# Reading a helical surface on a uracil-DNA glycosylase-like protein

The surface in question is mostly helical, with hydrophobic side chains in the middle and charged ones around the rim. It belongs to a uracil-DNA glycosylase-like domain-containing protein from Alphaproteobacteria, and an 88-residue minibinder covers it, mainly with its second and third helices. All structures and binding effects here are computed, and none has been measured.

Target sequence: MIDSNSANDIVGVLQSYRFKNAFNPYQDVCEIHDHEKSADIRADILRCMLERAEAEVVDAIWIGRDLGYRGGRRTGLALTDDIRFSNHLERWKLEAVRPTNGPPVAERTAPMVWDFLDQIPANIFLWNVFPFHPHSPRDAFSNRTHNAEERRFGEAILKSIQELIEPRRVIAIGNDATKVAQQLFPELNVHAVRHPSYGGQAEFAAGIEEIYSVSKPVKQPRLI

Starting binder: MSDKERKEMIKFIEELLKELKEMEREQEAKEEENPDFITDDEKRRRRQLRMIIFIARILILELKSEGANESIIRFLLKKLIRKIKEYN

Co-folded model of the target and the binder:
């Protein structure tokens, strides 16, 4: 029997927390892009994904830094914008209504990541160092780097997720994620790749191609 | 909550966490010796123990923060107590 209580506990802790100038997609409802149930939808999707990942063999966890205001703030899914929302759910055999109102919003880096994810059939769990959307005090639709207190919270969550889903390897996207992953998982192989933003797309692609031996066509992944 | 009460709770939770981590290490060592014979009950109890440890870690983080939020502390403490009762 799948132990869904662990997923509920992790999501329950996520839903309980508030940080100054950070949008928590699992508790907070944005007056601009949400309706009254949007946070509950995002939390339920995450819970279901954690339950699925616990029950299956997970090839990797991919760890970014923070949720962005055009992506995971809206979807509650790391490295995933509104456009890639259904693709992400399909990878975990889930279906859900998109949690936001209005037309879907694209995040510039999402297609850079998903061009490769669409080629990789293995189970990959997407996550971040900090699970919420940190923003400036004066602009809720901006991105800032999470602080040390936020990082410590995110590290505890990330460790609990790793213990729950037991991925075979860790792919750390960007310098911040690499440092955290190496600190938290010193006995695992941590594969560092450059973050695709800020001119990093070619280096990100080269890193992923090396790790997964993907090109056109897709190489056979490790078995489930 | 007074500063004295908060410091006493931190000390209690830190001592509990040390004991829980020792229990976790003992379970891991046993499982590594006989990985093919781990029962479903043993897996469930290890997951329960890991969750107790996780909640205790988050609670300590909040208790030690400069702007400790009492409603979060109460939520985490209630959750910790419930999980310990379920484990026993």
């Amino acid at each position: 029997m799948i132990d869904s209580n662990s997923a509920n506990d992790i999501v329950g802790v996520l839903q309980s927390y508030r940080f100054k100038n950070a949008f928590n997609p699992y508790q907070d409802v944005c007056e601009i892009h949400d309706h009254e149930k949007s946070a509950d939808i995002r939390a339920d999707i995450l819970r279901c994904m954690l339950e699925r990942a616990e029950a299956e063999v997970v090839d990797a966890i991919w760890i970014g830094r923070d949720l962005g205001y055009r992506g995971g703030r809206r979807t509650g899914l790391a490295l995933t914008d509104d456009i890639r929302f259904s693709n992400h759910l399909e990878r975990w055999k889930l279906e859900a209504v998109r949690p936001t109102n209005g037309p879907p919003v694209a995040e510039r880096t999402a297609p850079m990541v998903w061009d490769f994810l669409d080629q990789i059939p293995a189970n990959i769990f997407l996550w971040n160092v900090f699970p919420f959307h940190p923003h400036s005090p004066r602009d809720a639709f901006s991105n800032r780097t999470h602080n040390a207190e936020e990082r410590r919270f995110g590290e505890a969550i990330l460790k609990s997720i790793q213990e729950l889903i037991e991925p075979r390897r860790v792919i750390a996207i960007g310098n911040d994620a690499t440092k955290v992953a190496q600190q938290l998982f010193p006995e695992l192989n941590v594969h560092a790749v450059r973050h695709p933003s800020y001119g990093g797309q070619a280096e990100f692609a080269a890193g992923i191609e090396e790790i997964y031996s993907v090109s056109k066509p897709v190489k056979q992944p490790r078995l489930i | 909550m007074s500063d004295k009460e908060r410091k006493e709770m931190i000390k209690f939770i830190e001592e509990l966490l040390k004991e829980l981590k020792e229990m976790e290490r003992e379970q891991e060592a046993k499982e590594e010796e006989n990985p093919d014979f781990i029962t479903d009950d043993e897996k469930r109890r290890r997951r329960q123990l890991r969750m107790i440890i996780f909640i205790a870690r988050i609670l300590i983080l909040e208790l030690k923060s400069e702007g400790a939020n009492e409603s979060i502390i109460r939520f985490l403490l209630k959750k910790l107590i419930r999980k310990i009762k379920e484990y026993n």

Every swap is made in the binder. Each mutant is built from and compared with the current lead, which at first is the starting design.

## 1. M51I

Met51, in helix 2, rests against the target's Ser6, Asp9 and Ile10. Can isoleucine do the same job in M51I?

The mutant is predicted to bind much worse. Ile51 keeps the first two contacts but misses Ile10. A side chain that branches close to the backbone may fit here less well than flexible methionine.

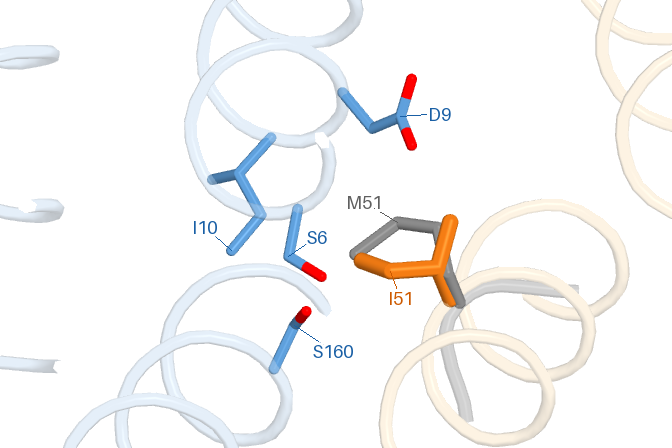
M51I beside target Ser6, Asp9, Ile10 and Ser160, with the old side chain gray, the new one orange and target residues blue. Each close-up shows one of several predicted models, with close polar atoms joined by dashes; the discussion ignores those that don't recur across predictions.

## 2. E24D and L76V

Glu24, in helix 1, lies near the target's like-charged Glu163, while Leu76, in helix 3, grazes target Val13 and Tyr17. What happens when E24D and L76V shorten both?

Predicted affinity is far lower. Neither new residue holds a steady target contact, and binder Ile58 loses target Ala156. Both replacements favor helices less, which may outweigh any relief from repulsion.

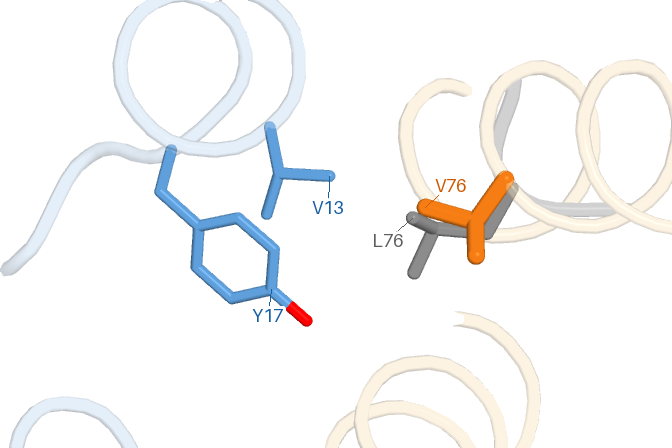
L76V with target Val13 and Tyr17.

## 3. F54S and F75L

Phe54, in helix 2, nestles among the target's Ile10, Val13, Ala156, Ile157 and Ser160. Phe75, in helix 3, covers target Gly12 and Ser16. Can the binder spare both rings, as in F54S with F75L?

It is predicted to bind far worse, and no reliable bound arrangement emerges. Lost hydrophobic bulk is a likely cause, though either swap could be responsible.

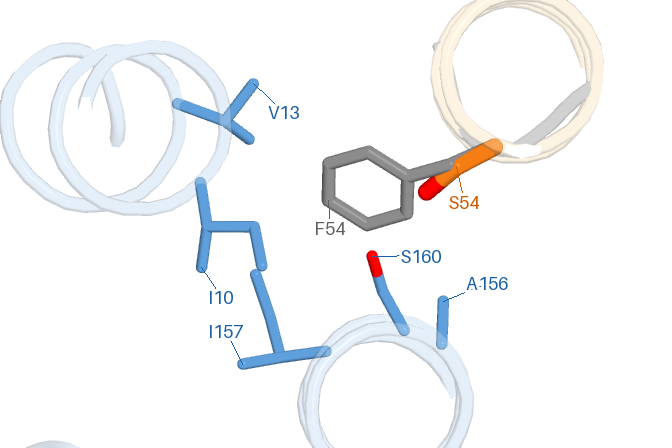
F54S overlaid on the lead's pose, among target Ile10, Val13, Ala156, Ile157 and Ser160.

## 4. F54L

Is leucine enough for the pocket that Phe54 occupies, when F54L is the only swap?

Predicted affinity is lower. Leu54 touches only Ala156 and Ser160 of the target. Binder Leu61 gains target Phe153, but binder Ile58 and Phe75 lose target Ala156 and Gly12, respectively. The ring seems to span the pocket in a way leucine cannot.

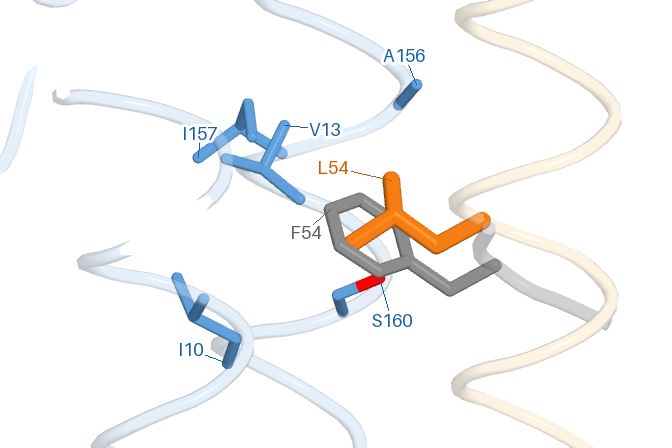
F54L among target Ile10, Val13, Ala156, Ile157 and Ser160.

## 5. L61D

Leu61, in helix 2, leans on the target's Arg152. Would the opposite charge offered by L61D suit that arginine?

This mutant is predicted to bind much worse, with no dependable placement on the target. Leucine probably uses arginine's hydrocarbon stem, where a short, charged aspartate would be costly to bury.

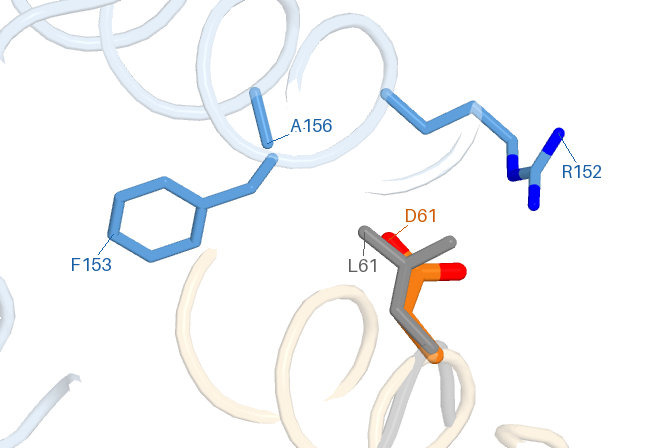
L61D overlaid on the lead's pose, near target Arg152, Phe153 and Ala156.

## 6. F54Y and I72W

F54Y adds a hydroxyl to the ring in the pocket, and I72W enlarges helix 3's Ile72, which lies against target Tyr17. Is there room for both?

Predicted affinity is much lower, and the complex has no well-defined pose. A buried hydroxyl or a crowded tryptophan could each explain this.

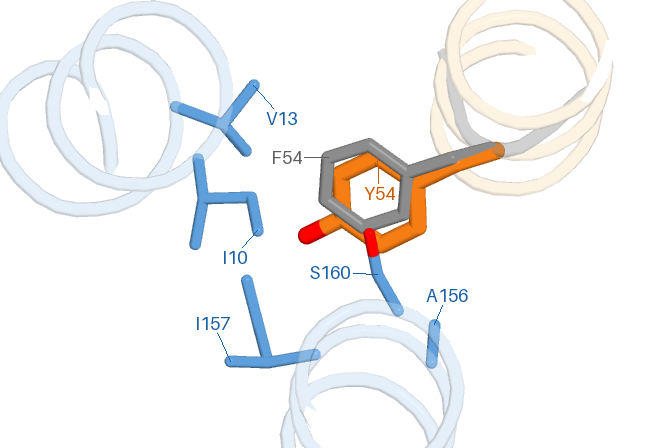
F54Y overlaid on the lead's pose, among target Ile10, Val13, Ala156, Ile157 and Ser160.

## 7. R50E and F54L

Arg50, in helix 2, lies along the target's Glu163 and forms a salt bridge with its Glu166. What follows when R50E reverses that charge and F54L again replaces the pocket ring?

The pair is predicted to bind far worse, without a credible docked position. Since F54L alone costs less, the glutamate probably adds harm by facing two target acids.

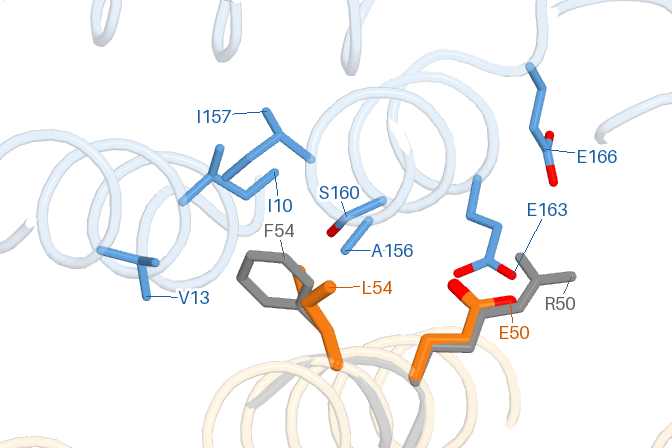
F54L and R50E overlaid on the lead's pose, with target pocket residues, Glu163 and Glu166.

## 8. I58A

Ile58, in helix 2, touches the target's Val13, Tyr17, Phe153 and Ala156. How much does trimming it with I58A matter?

Predicted affinity is far lower, and the binder's position becomes uncertain. Alanine likely leaves a cavity in the hydrophobic center.

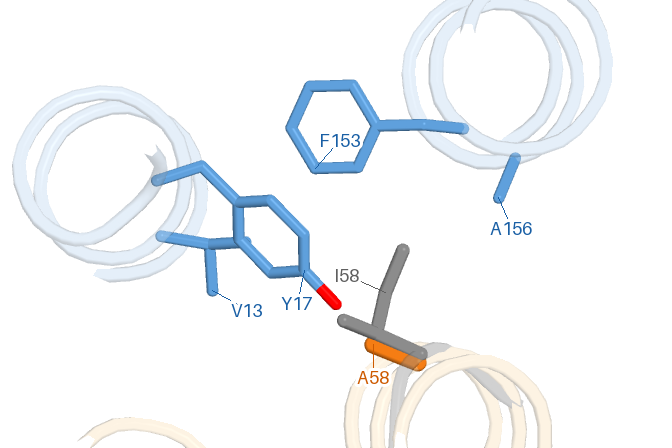
I58A overlaid on the lead's pose, among target Val13, Tyr17, Phe153 and Ala156.

## 9. R50K and S65N

R50K keeps a positive charge where Arg50 meets target Glu163 and Glu166. S65N changes a loop serine that brushes target Glu149. Are these interchangeable side chains?

The mutant is predicted to bind much worse. Asn65 touches and hydrogen-bonds to Glu149, but Lys50 retains only Glu163, and binder Arg57 leaves target Ala156. Arginine's reach may matter, although the swaps cannot be judged separately.

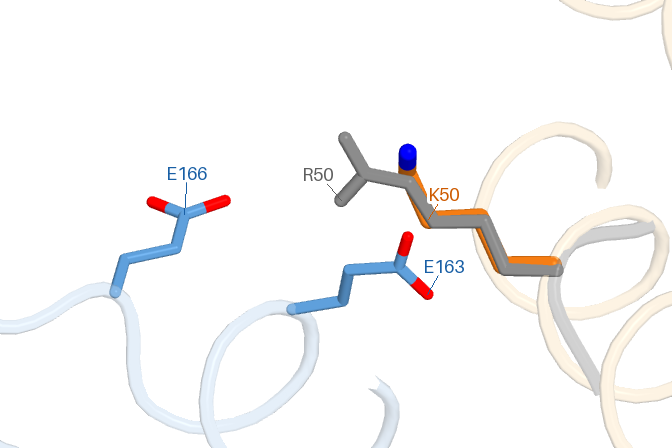
R50K beside target Glu163 and Glu166.

## 10. R47K and R50I

Arg47, in helix 2, forms a salt bridge with the target's Glu54, and Arg50 forms one with its Glu166. How does the binder fare with R47K and R50I?

Predicted affinity is much lower. Lys47 keeps its bridge, Ile50 touches target Glu163, and binder Arg46 takes over Glu166. With that bridge replaced, the contacts offer no clear explanation, though isoleucine may suit this acidic patch poorly.

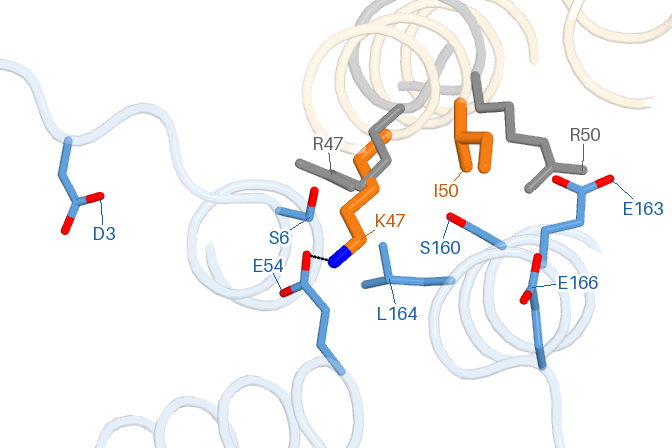
R47K and R50I, with target residues including Glu54, Glu163 and Glu166.

## 11. R47E and F54I

R47E puts an acid where Arg47 pairs with target Glu54, while F54I puts a branched chain in the pocket that binder Phe54 fills. Does the interface accommodate them?

The result is predicted to bind far worse, and no trustworthy pose is found. Charge repulsion and an underfilled pocket are both plausible causes.

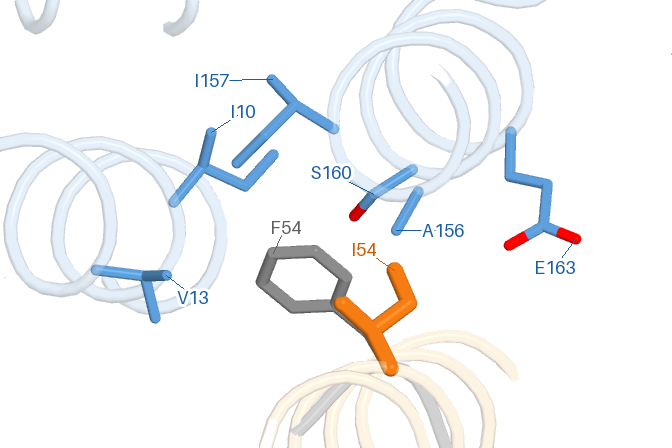
F54I overlaid on the lead's pose, with target pocket residues and Glu163.

## 12. K79N

Lys79, in helix 3, rests on the target's Asp9 and forms a salt bridge with it. What does neutralizing it with K79N do?

Predicted affinity is about the same, so the current lead stays. Asn79 makes no lasting target contact. The bridge may be dispensable because binder Lys83 also pairs with Asp9.

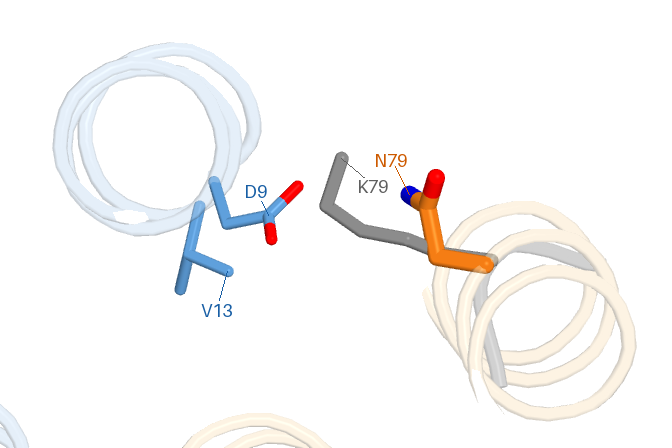
K79N near target Asp9 and Val13.

## 13. M51I and F54M

Binder Met51 and Phe54 both touch target Ile10. Can M51I and F54M repack that region together?

They cannot by this prediction: the mutant binds much worse and has no settled pose. M51I is already costly alone, so methionine's own effect in the pocket remains unknown.

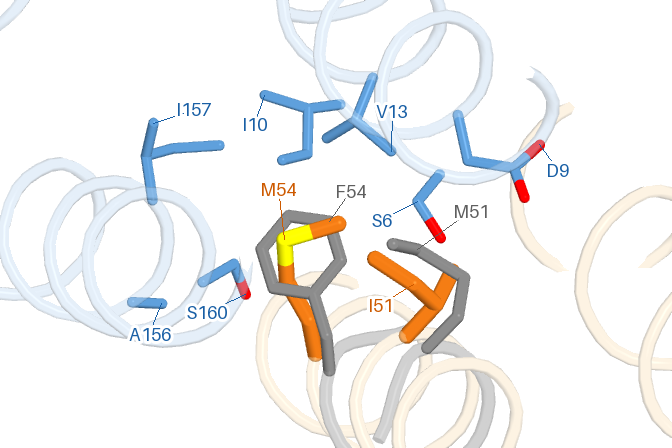
F54M and M51I, with target residues including Ser6, Asp9, Ile10 and Val13.

## 14. N69Y and I72T

Asn69, in a loop, has no steady target contact, and Ile72 lies against target Tyr17. What comes of N69Y together with I72T?

This mutant is predicted to bind better and becomes the current lead, carrying both swaps forward. Tyr69 settles against target Arg18, while Thr72 keeps Tyr17 and hydrogen-bonds to the backbone of target Ser16. Either could help anchor this edge.

Binder Leu61 also gains target Phe153, and binder Glu62 and Ser65 add hydrogen bonds to target Tyr17 and Glu149, respectively. Met51 loses target Ile10, so that contact alone probably does not explain the M51I result.

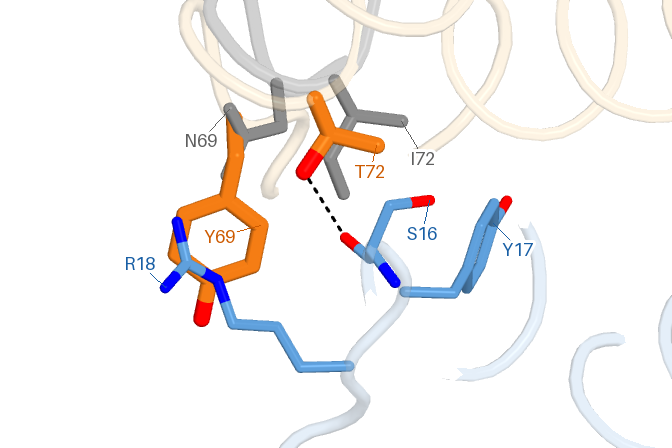
I72T and N69Y beside target Ser16, Tyr17 and Arg18.

## 15. E62A

Glu62, in helix 2, touches the target's Tyr17 and makes both side-chain and backbone hydrogen bonds with it. What if E62A cuts the side chain back?

Predicted affinity is higher, and E62A joins the current lead. Ala62 keeps the packing and the backbone bond, although binder Lys79 and Lys83 shed some contacts. Glutamate's hydrogen bond may not have repaid the cost of partly burying a charge, and alanine favors helices.

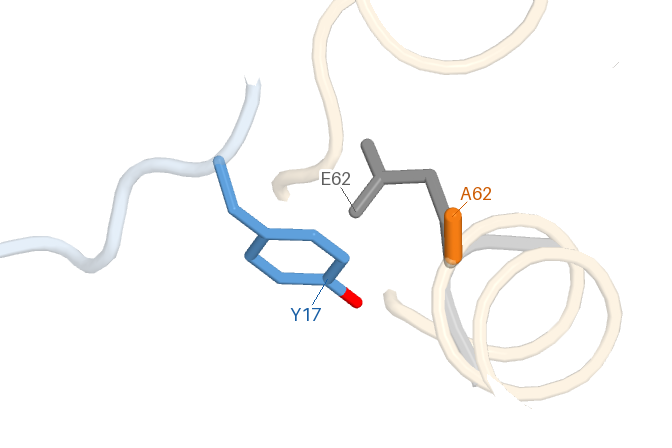
E62A beside target Tyr17.

## 16. R47K

In the current lead, Arg47 only skims the target's Glu54. Does R47K alone make a difference?

The mutant is predicted to bind about as well, and the swap is not kept. Lys47 forms a salt bridge with Glu54, probably too exposed to add much. This points to R50I as the likelier problem in mutant 10, though the background differs.

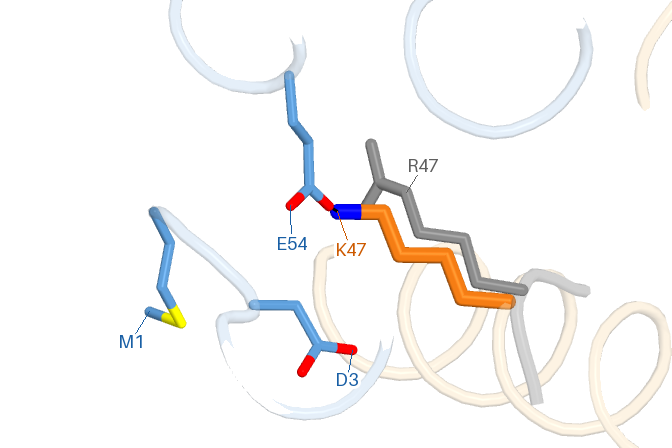
R47K near target Met1, Asp3 and Glu54.

## What the target wants

The best design is mutant 15, which carries E62A, N69Y and I72T and is predicted to bind far better than the start.

Final binder: MSDKERKEMIKFIEELLKELKEMEREQEAKEEENPDFITDDEKRRRRQLRMIIFIARILILALKSEGAYESTIRFLLKKLIRKIKEYN

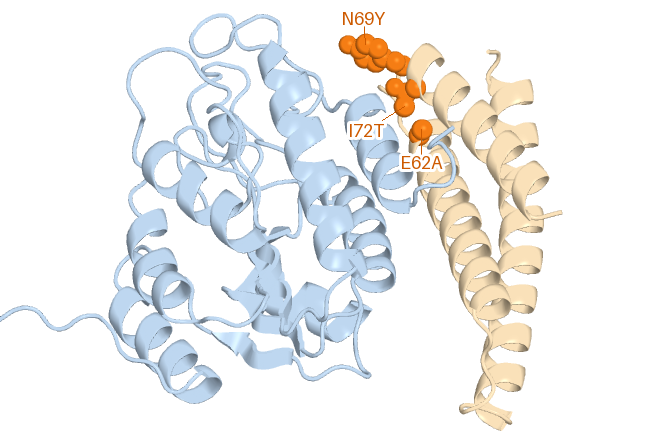
The final complex, with the target pale blue, the binder pale orange and the changed side chains as orange spheres.

The predictions favor a hydrophobic center on binder helix 2: phenylalanine at 54 to fill the pocket, isoleucine at 58, leucine at 61 and methionine at 51. Avoid shrinking 54 or 58, putting aspartate at 61, or using isoleucine at 51. Binder Phe75 and Leu76 extend this surface and seem worth keeping, though neither is changed alone.

Around the target's Ser16, Tyr17 and Arg18, the predictions favor a small alanine at binder position 62 and the combination of Tyr69 with Thr72.

At the acidic rim, every mutant lacking binder Arg50 is predicted to bind much worse, as are both that put glutamate at 47 or 50, always alongside another swap. Yet gaining a salt bridge at 47 or losing one at 79 changes little. Close packing appears to count for more here than extra charge pairs.